# Fitting a minibinder to a phosphopantetheinyl transferase

This site posed a problem of mixed chemistry: aromatic and aliphatic side chains lay beside acidic and basic ones, so a binder had to cover a greasy surface without stranding charges. The target was a 4'-phosphopantetheinyl transferase family protein from Priestia megaterium, and the binder was a 78-residue minibinder. All structures and binding effects here came from calculation, not experiment.

Target sequence: MIDIFAVKIPEHIEVKTYQKLLELLPLTKRNRINRFMNPKDSYRSLVADLLIRFVISRELGIKNRDIIYTYNKYGKPFLKDHTDFHFNISHSGEWVVCAHGSAPVGIDIEKIRVIDLNLFSSFLSHEELKELNQISPELQLEFFFDIWTLKESFTKSLGLGLSLPLKQYSIKRINYKNISMKRNGRIQPCFFKQYNFLKNYKLSVCSKCKEFTNNVIVKDFKDIIEGVKVVSFQI

Starting binder: MSEEDEEEQDEQLRDLVELAVAAAKRIPKVKKSPDPENAEKVLEILDNNYDFLADALAERFPKEKIIKAVEEYLEENQ

Predicted starting complex, target first:
Amino acid sequence: MIDIFAVKIPEHIEVKTYQKLLELLPLTKRNRINRFMNPKDSYRSLVADLLIRFVISRELGIKNRDIIYTYNKYGKPFLKDHTDFHFNISHSGEWVVCAHGSAPVGIDIEKIRVIDLNLFSSFLSHEELKELNQISPELQLEFFFDIWTLKESFTKSLGLGLSLPLKQYSIKRINYKNISMKRNGRIQPCFFKQYNFLKNYKLSVCSKCKEFTNNVIVKDFKDIIEGVKVVSFQI
Amino acid sequence: MSEEDEEEQDEQLRDLVELAVAAAKRIPKVKKSPDPENAEKVLEILDNNYDFLADALAERFPKEKIIKAVEEYLEENQ
Repeated sequence: MIDIFAVKIPEHIEVKTYQKLLELLPLTKRNRINRFMNPKDSYRSLVADLLIRFVISRELGIKNRDIIYTYNKYGKPFLKDHTDFHFNISHSGEWVVCAHGSAPVGIDIEKIRVIDLNLFSSFLSHEELKELNQISPELQLEFFFDIWTLKESFTKSLGLGLSLPLKQYSIKRINYKNISMKRNGRIQPCFFKQYNFLKNYKLSVCSKCKEFTNNVIVKDFKDIIEGVKVVSFQI
Repeated sequence: MSEEDEEEQDEQLRDLVELAVAAAKRIPKVKKSPDPENAEKVLEILDNNYDFLADALAERFPKEKIIKAVEEYLEENQ
């Protein structure tokens, strides 16, 4: 089963609270977060790492202080001692999402925004571009982010630096859970699901595991913090 | 792993870099800012305006490889 947690990034965190939250993280991560010039980037990074630590602590029953990442050559964290525990994280706009399960998983969330579709259409396969051009202009932006998040979730589910020319892959959607990807006439061995999480966002997940949660589990930021603290201070 | 996998990775890098530079160049025209002159400026503009594309590059390639590819593209297309 693939499960998904989401948390909204707070617009403001009081300075003393922010500093205390950083203490829940390893020194190396604190230093990385403190280098951001933009507070929005700092908050996003802090909230993302706290969400991951909440999920790991909850699902593996290990204390926050005992969560030790190993990083691959692309800077991606993984748990060396828990190789059957897979997770992936994404953020966009005001939200951070984390997918986890017993199989490799990719998740991608994007806030729908105005972009130059003529420019970004180079990301699309020929079949997808034809479909885009037949859709009413009001819906083209949503369609692009449907495809973008699906392809990104697929790439992230492969992990570890496998880069594929995604314009050669074609997404075929029947509905939010009947989605396939083809290359050279061959259906790729993966499963997708999309969630109508928020009206102005697209959220897609991909895994070799075919069982996905029915619902995104939304957590308040305070609940994430308390969950991390409870595991951190238990004797 | 294979030569075919490496060739596909190089093609993907070139495609994303081309998109990134084109996207980064459109922002100065709207904001009356200087055109990006090097890879660091291109990536800064992406982070601020097209974070999903910056994330896609970072998901696929080490930062040093992205910087090198952007610099080479800028040199070849100026």

The binder began with F52, on its second helix, against the target's aromatic patch, which included F120, F145 and W148. Each step was compared with the baseline, the best design up to that point. Mutated positions always belong to the binder.

## Step 1: R to T at position 60

This mutant was predicted to bind more avidly than the baseline. On the second helix, R60 had formed a salt bridge with target E152 and a hydrogen bond with T155. In a shifted pose, T60 lay against the target's G161–S163 loop and hydrogen-bonded to the L162 backbone, while binder L16 reached target F123. The shorter side chain may have allowed a fit worth more than the salt bridge. T60 was kept.

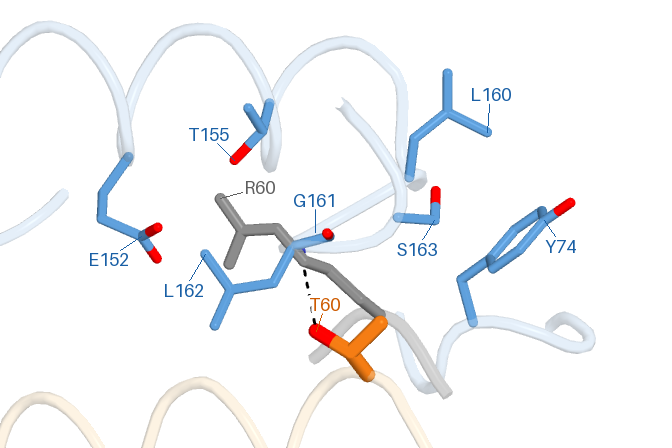
R to T at position 60, with the old side chain gray, the new one orange and target residues, including E152, T155 and L162, blue. Each close-up shows one of several predicted models, with close polar atoms joined by dashes; the description keeps to bonds found in a majority of the models.

## Step 2: A to I at position 23, R to S at 26, Y to G at 50, F to E at 52

These mutations raised a flag for a large predicted affinity loss. No reliable pose emerged. Binder A23, Y50 and F52 had all touched target F120, and R26 had paired with target D116. Putting a carboxylate in the aromatic patch was a plausible cause, though it was not tested alone. The baseline stood.

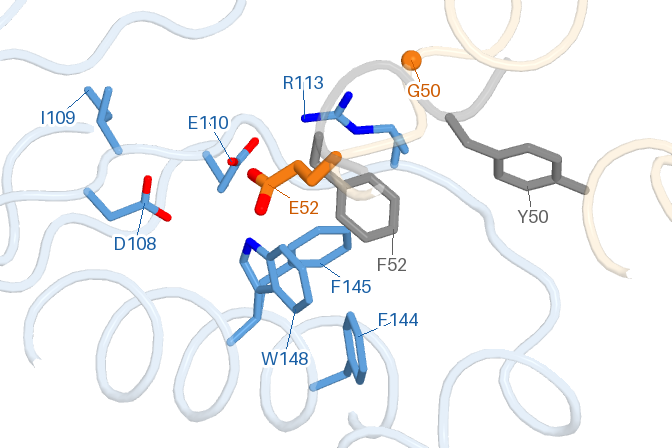
F to E at 52 and Y to G at 50, overlaid on the earlier pose near target E110, F145 and W148.

## Step 3: M to P at position 1, Q to M at 12, L to V at 19, F to Y at 52

With these mutations, the binder ranked far below the baseline in predicted binding. It docked differently, with Y52 on target P77, away from the aromatic patch. M12 lacked the hydrogen bonds of Q12 to the target backbone, V19 left target L119 and F123, and P1 lost the contact with target K73. No single cause could be separated, and all were dropped.

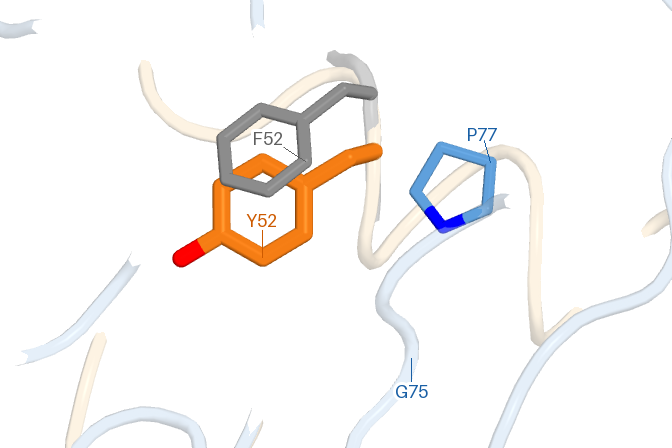
F to Y at 52 near target G75 and P77, with the old binder overlaid on the new pose.

## Step 4: Q to R at position 12, A to M at 22, F to Y at 52, A to S at 56

Following these mutations, modelled binding was severely impaired. The binder found no dependable placement. F52 and A56 had both rested on target W148, so added hydroxyls may have suited that nonpolar surface poorly, but the first-helix mutations could also have been responsible. None was retained.

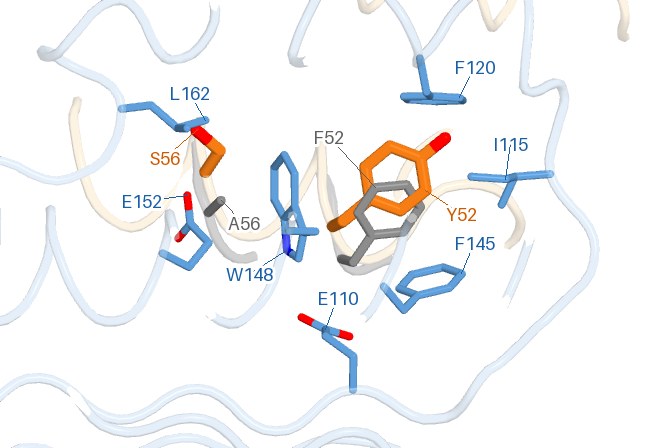
F to Y at 52 and A to S at 56, overlaid on the earlier pose near target F120, W148 and L162.

## Step 5: Q to S at position 12, D to L at 15

This pair reduced predicted binding. On the first helix, Q12 had hydrogen-bonded to the backbone of target L162 and L164, whereas S12 bonded only to that of S163. Neither residue at 15 made lasting contact, which suggested that the shorter reach of S12 was the cost. The pair was discarded.

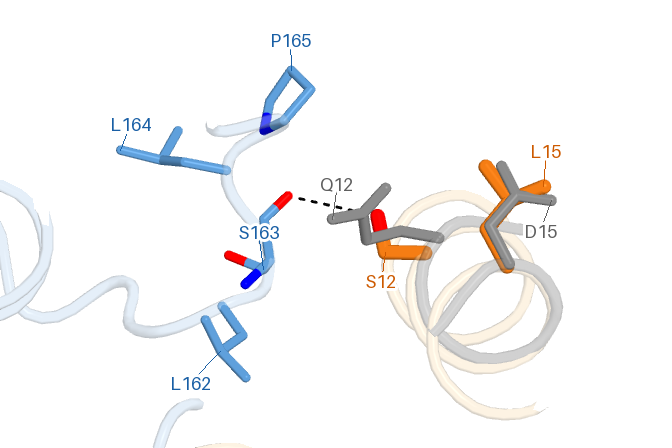
Q to S at 12 and D to L at 15, beside target L162 through P165.

## Step 6: L to F at position 16, R to Y at 26, Y to F at 50, D to E at 51

This mutant was expected to bind far less avidly than the baseline. Its pose was too uncertain to interpret. L16 had sat against target F123 and L162, where a ring may have been too bulky, and Y26 could not replace the salt bridge to target D116. The baseline was unchanged.

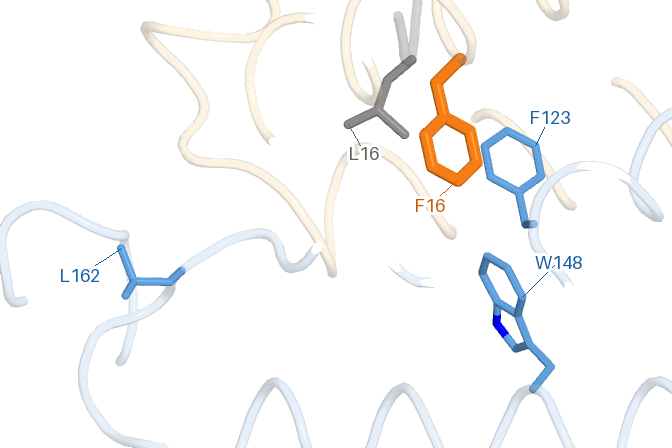
L to F at 16, near target F123, W148 and L162.

## Step 7: D to L at position 5, D to K at 55

The flag on this pair was a possible affinity gain. On the second helix, D55 had only grazed target H91. K55 formed salt bridges with target D108 and E110 and hydrogen bonds to S90 and the backbone of H91 and I109. Position 5 stayed off the interface, so placing an amine among those acids was the likely benefit. Both mutations were carried forward.

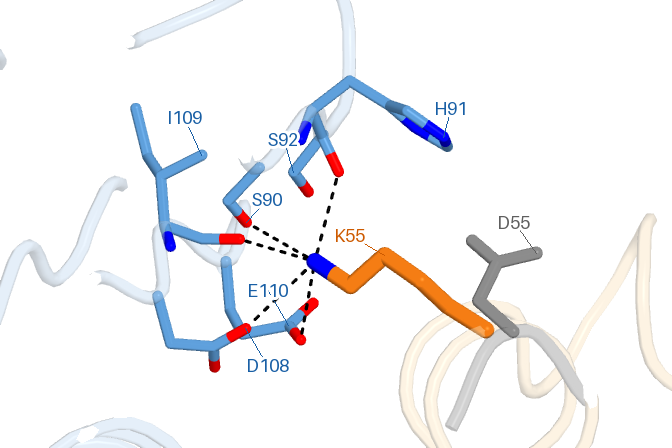
D to K at 55, among target S90, H91, D108 and E110.

## Step 8: L to I at position 19, D to V at 51, L to R at 53, K to R at 55

So altered, the binder likely ranked far below the baseline. No credible pose was found. V51 could not keep the salt bridge to target R113, R53 put a charge where leucine had met target F123, and R55 may have fitted the lysine's polar niche poorly. These remained inferences, and the set was dropped.

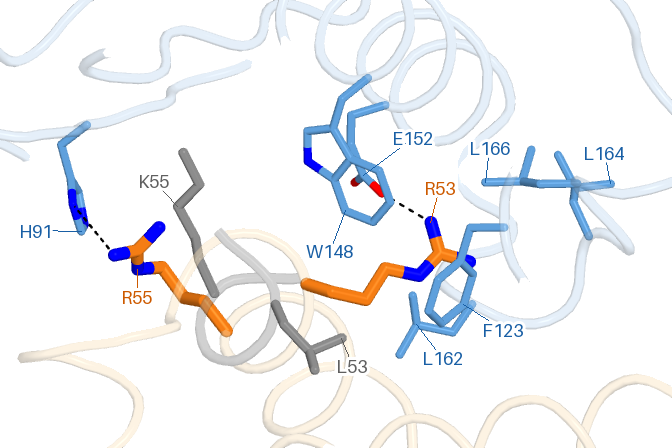
K to R at 55 and L to R at 53, near target H91, F123 and W148.

## Step 9: D to L at position 15, L to K at 16, N to T at 49, F to L at 52

After these mutations, the complex showed improved binding in the model. The pose shifted, and L15 now lay on target S122 and F123. K16 leaned on target F123 and W148 and paired with E152, a good use of lysine's greasy stem and charged tip. T49 hydrogen-bonded to the target's D116 backbone and touched F120, where N49 had only brushed the neighboring loop. L52 kept most of the contacts of F52, so a ring was not essential there. All four were kept, with credit belonging to the set.

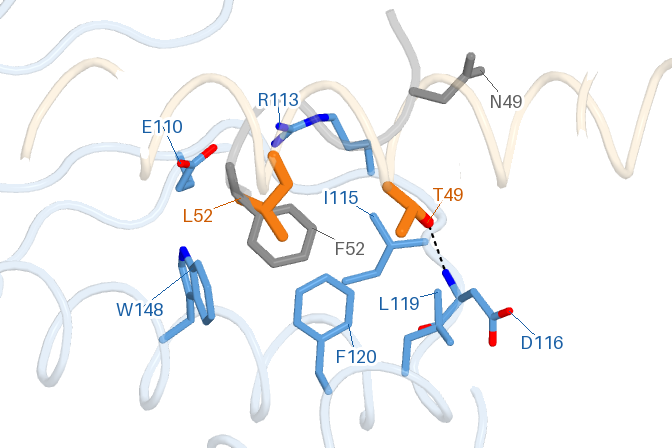
F to L at 52 and N to T at 49, near target D116, F120 and W148.

## Step 10: Q to S at position 12

On its own, this mutation lowered predicted binding. Q12 had by now been hydrogen-bonding to target T155 and resting on L166. S12 again settled for S163, and binder E11 lost target P165. This supported the reading from step 5 that glutamine's reach mattered, and Q12 stayed.

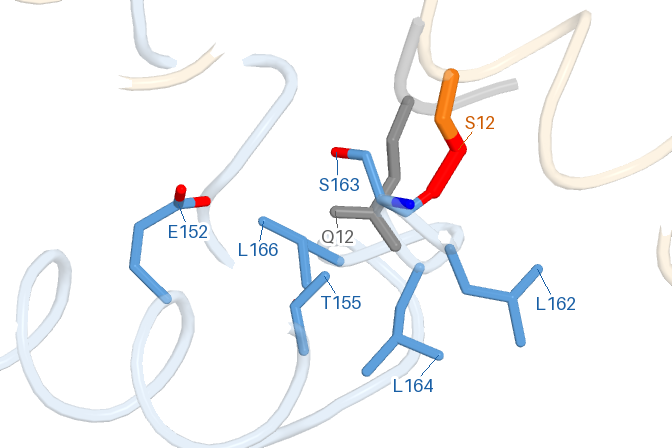
Q to S at 12, near target T155, S163 and L166.

## Step 11: T to G at position 60

The glycine mutant was predicted to bind far less avidly than the baseline. No trustworthy pose remained. T60 had only skimmed target E152, T155, K156 and L160, so contacts did not explain the size of the loss. Glycine may have loosened the end of the helix. T60 was retained.

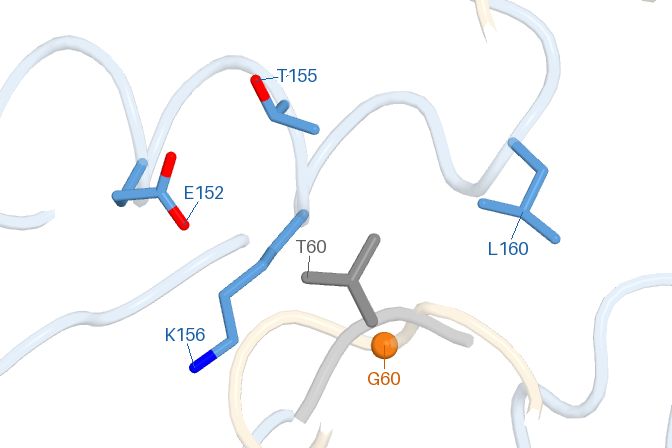
T to G at 60, overlaid on the earlier pose near target E152, T155, K156 and L160.

## Step 12: N to Q at position 48

This mutation was flagged for a possible affinity loss. On the second helix, N48 had hydrogen-bonded to the backbone of target V114. Q48 bonded to R113 instead, and the first helix lost contact with target P165 and L166. The extra methylene apparently spoiled the backbone match, so N48 stayed.

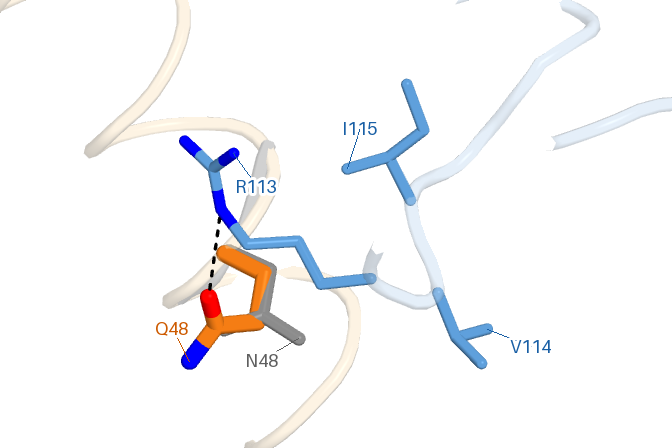
N to Q at 48, beside target R113, V114 and I115.

## Step 13: D to L at position 10, K to M at 16

With this pair, the binder ranked below the baseline in predicted binding. M16 kept target F123 but lost W148 and the E152 salt bridge, and the pose shifted. Position 10 made no lasting contact, pointing to the missing charge as the probable cause. Neither mutation was adopted.

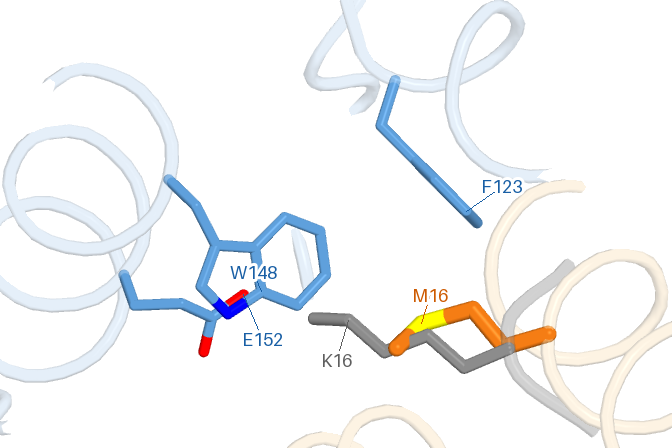
K to M at 16, near target F123, W148 and E152.

## Step 14: E to Q at position 6, E to D at 11, L to H at 15, F to T at 61

Following these mutations, computed binding was much impaired. In a shifted pose, D11 missed target P165, H15 hydrogen-bonded to target S122 but left F123, and T61 gave up target L160. Position 6 stayed clear of the target. The new hydrogen bond seemingly could not repay the lost packing, and the baseline stood.

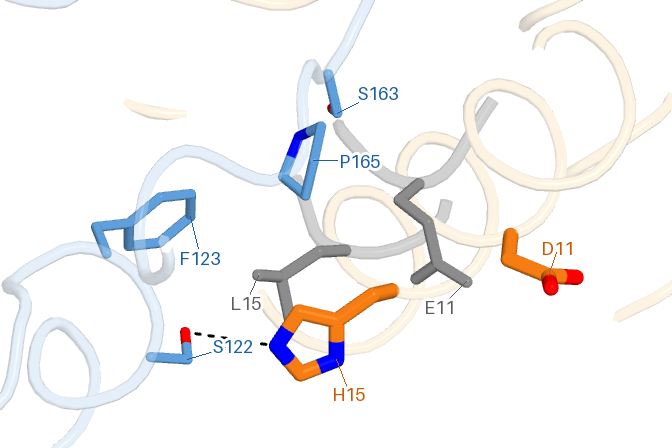
L to H at 15 and E to D at 11, near target S122, F123 and P165.

## Step 15: E to D at position 11, E to K at 44, E to L at 59, F to M at 61

This set sharply reduced predicted binding. E59 had hydrogen-bonded to target S90 and H91 and paired with K156, none of which leucine could do. D11 and M61 also lost their contacts, while position 44 remained peripheral. The losses could not be apportioned, and the set was dropped.

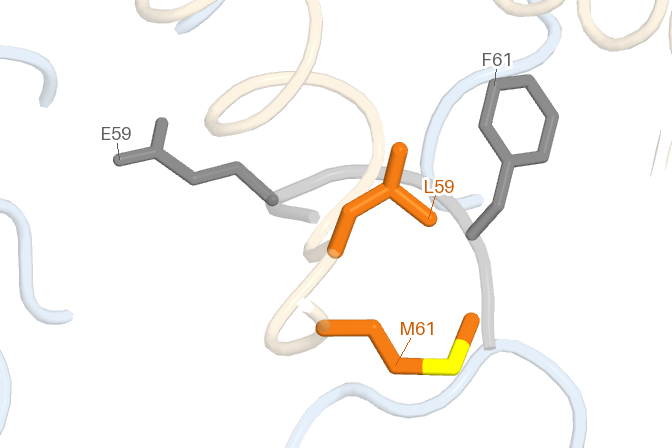
E to L at 59 and F to M at 61, with the old binder overlaid on the new pose and no target residue near enough to draw.

## The resulting design

The best design came from step 9 and carried the mutations of steps 1, 7 and 9. Its predicted binding was far better than the start's, with a confidently modelled interface.

Final binder: MSEELEEEQDEQLRLKVELAVAAAKRIPKVKKSPDPENAEKVLEILDNTYDLLAKALAETFPKEKIIKAVEEYLEENQ

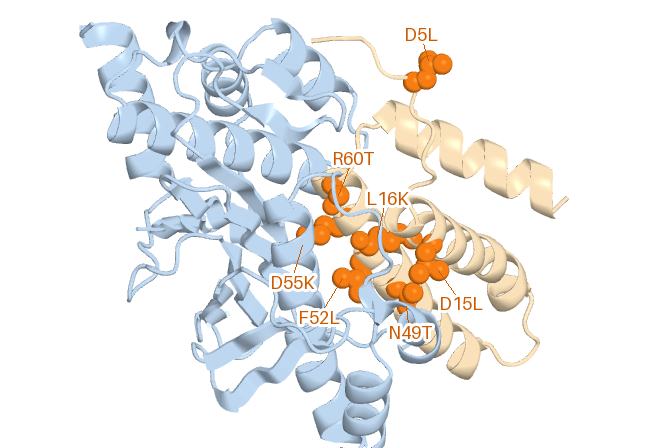
The final complex, with the target pale blue, the binder pale orange and side chains changed from the start as orange spheres.

## What this target wanted

The predictions favored nonpolar side chains at binder positions 15, 19, 52 and 53, over the target's F120, F123 and W148 patch. Around it they favored matched charges: K55 at target D108 and E110, K16 at E152, E59 at K156, D51 at R113 and R26 at D116. Hydrogen bonding depended on length, with Q preferred to S at 12 and N to Q at 48. Threonine served at 49 and beat both arginine and glycine at 60.

The predictions argued against glycine at 60 and, less directly, against polar groups at 52 or 53 and removing the charge at 16 or 59. Those last cautions, like most of the charge pairings, rested on modelled contacts and combined mutations, not isolated tests.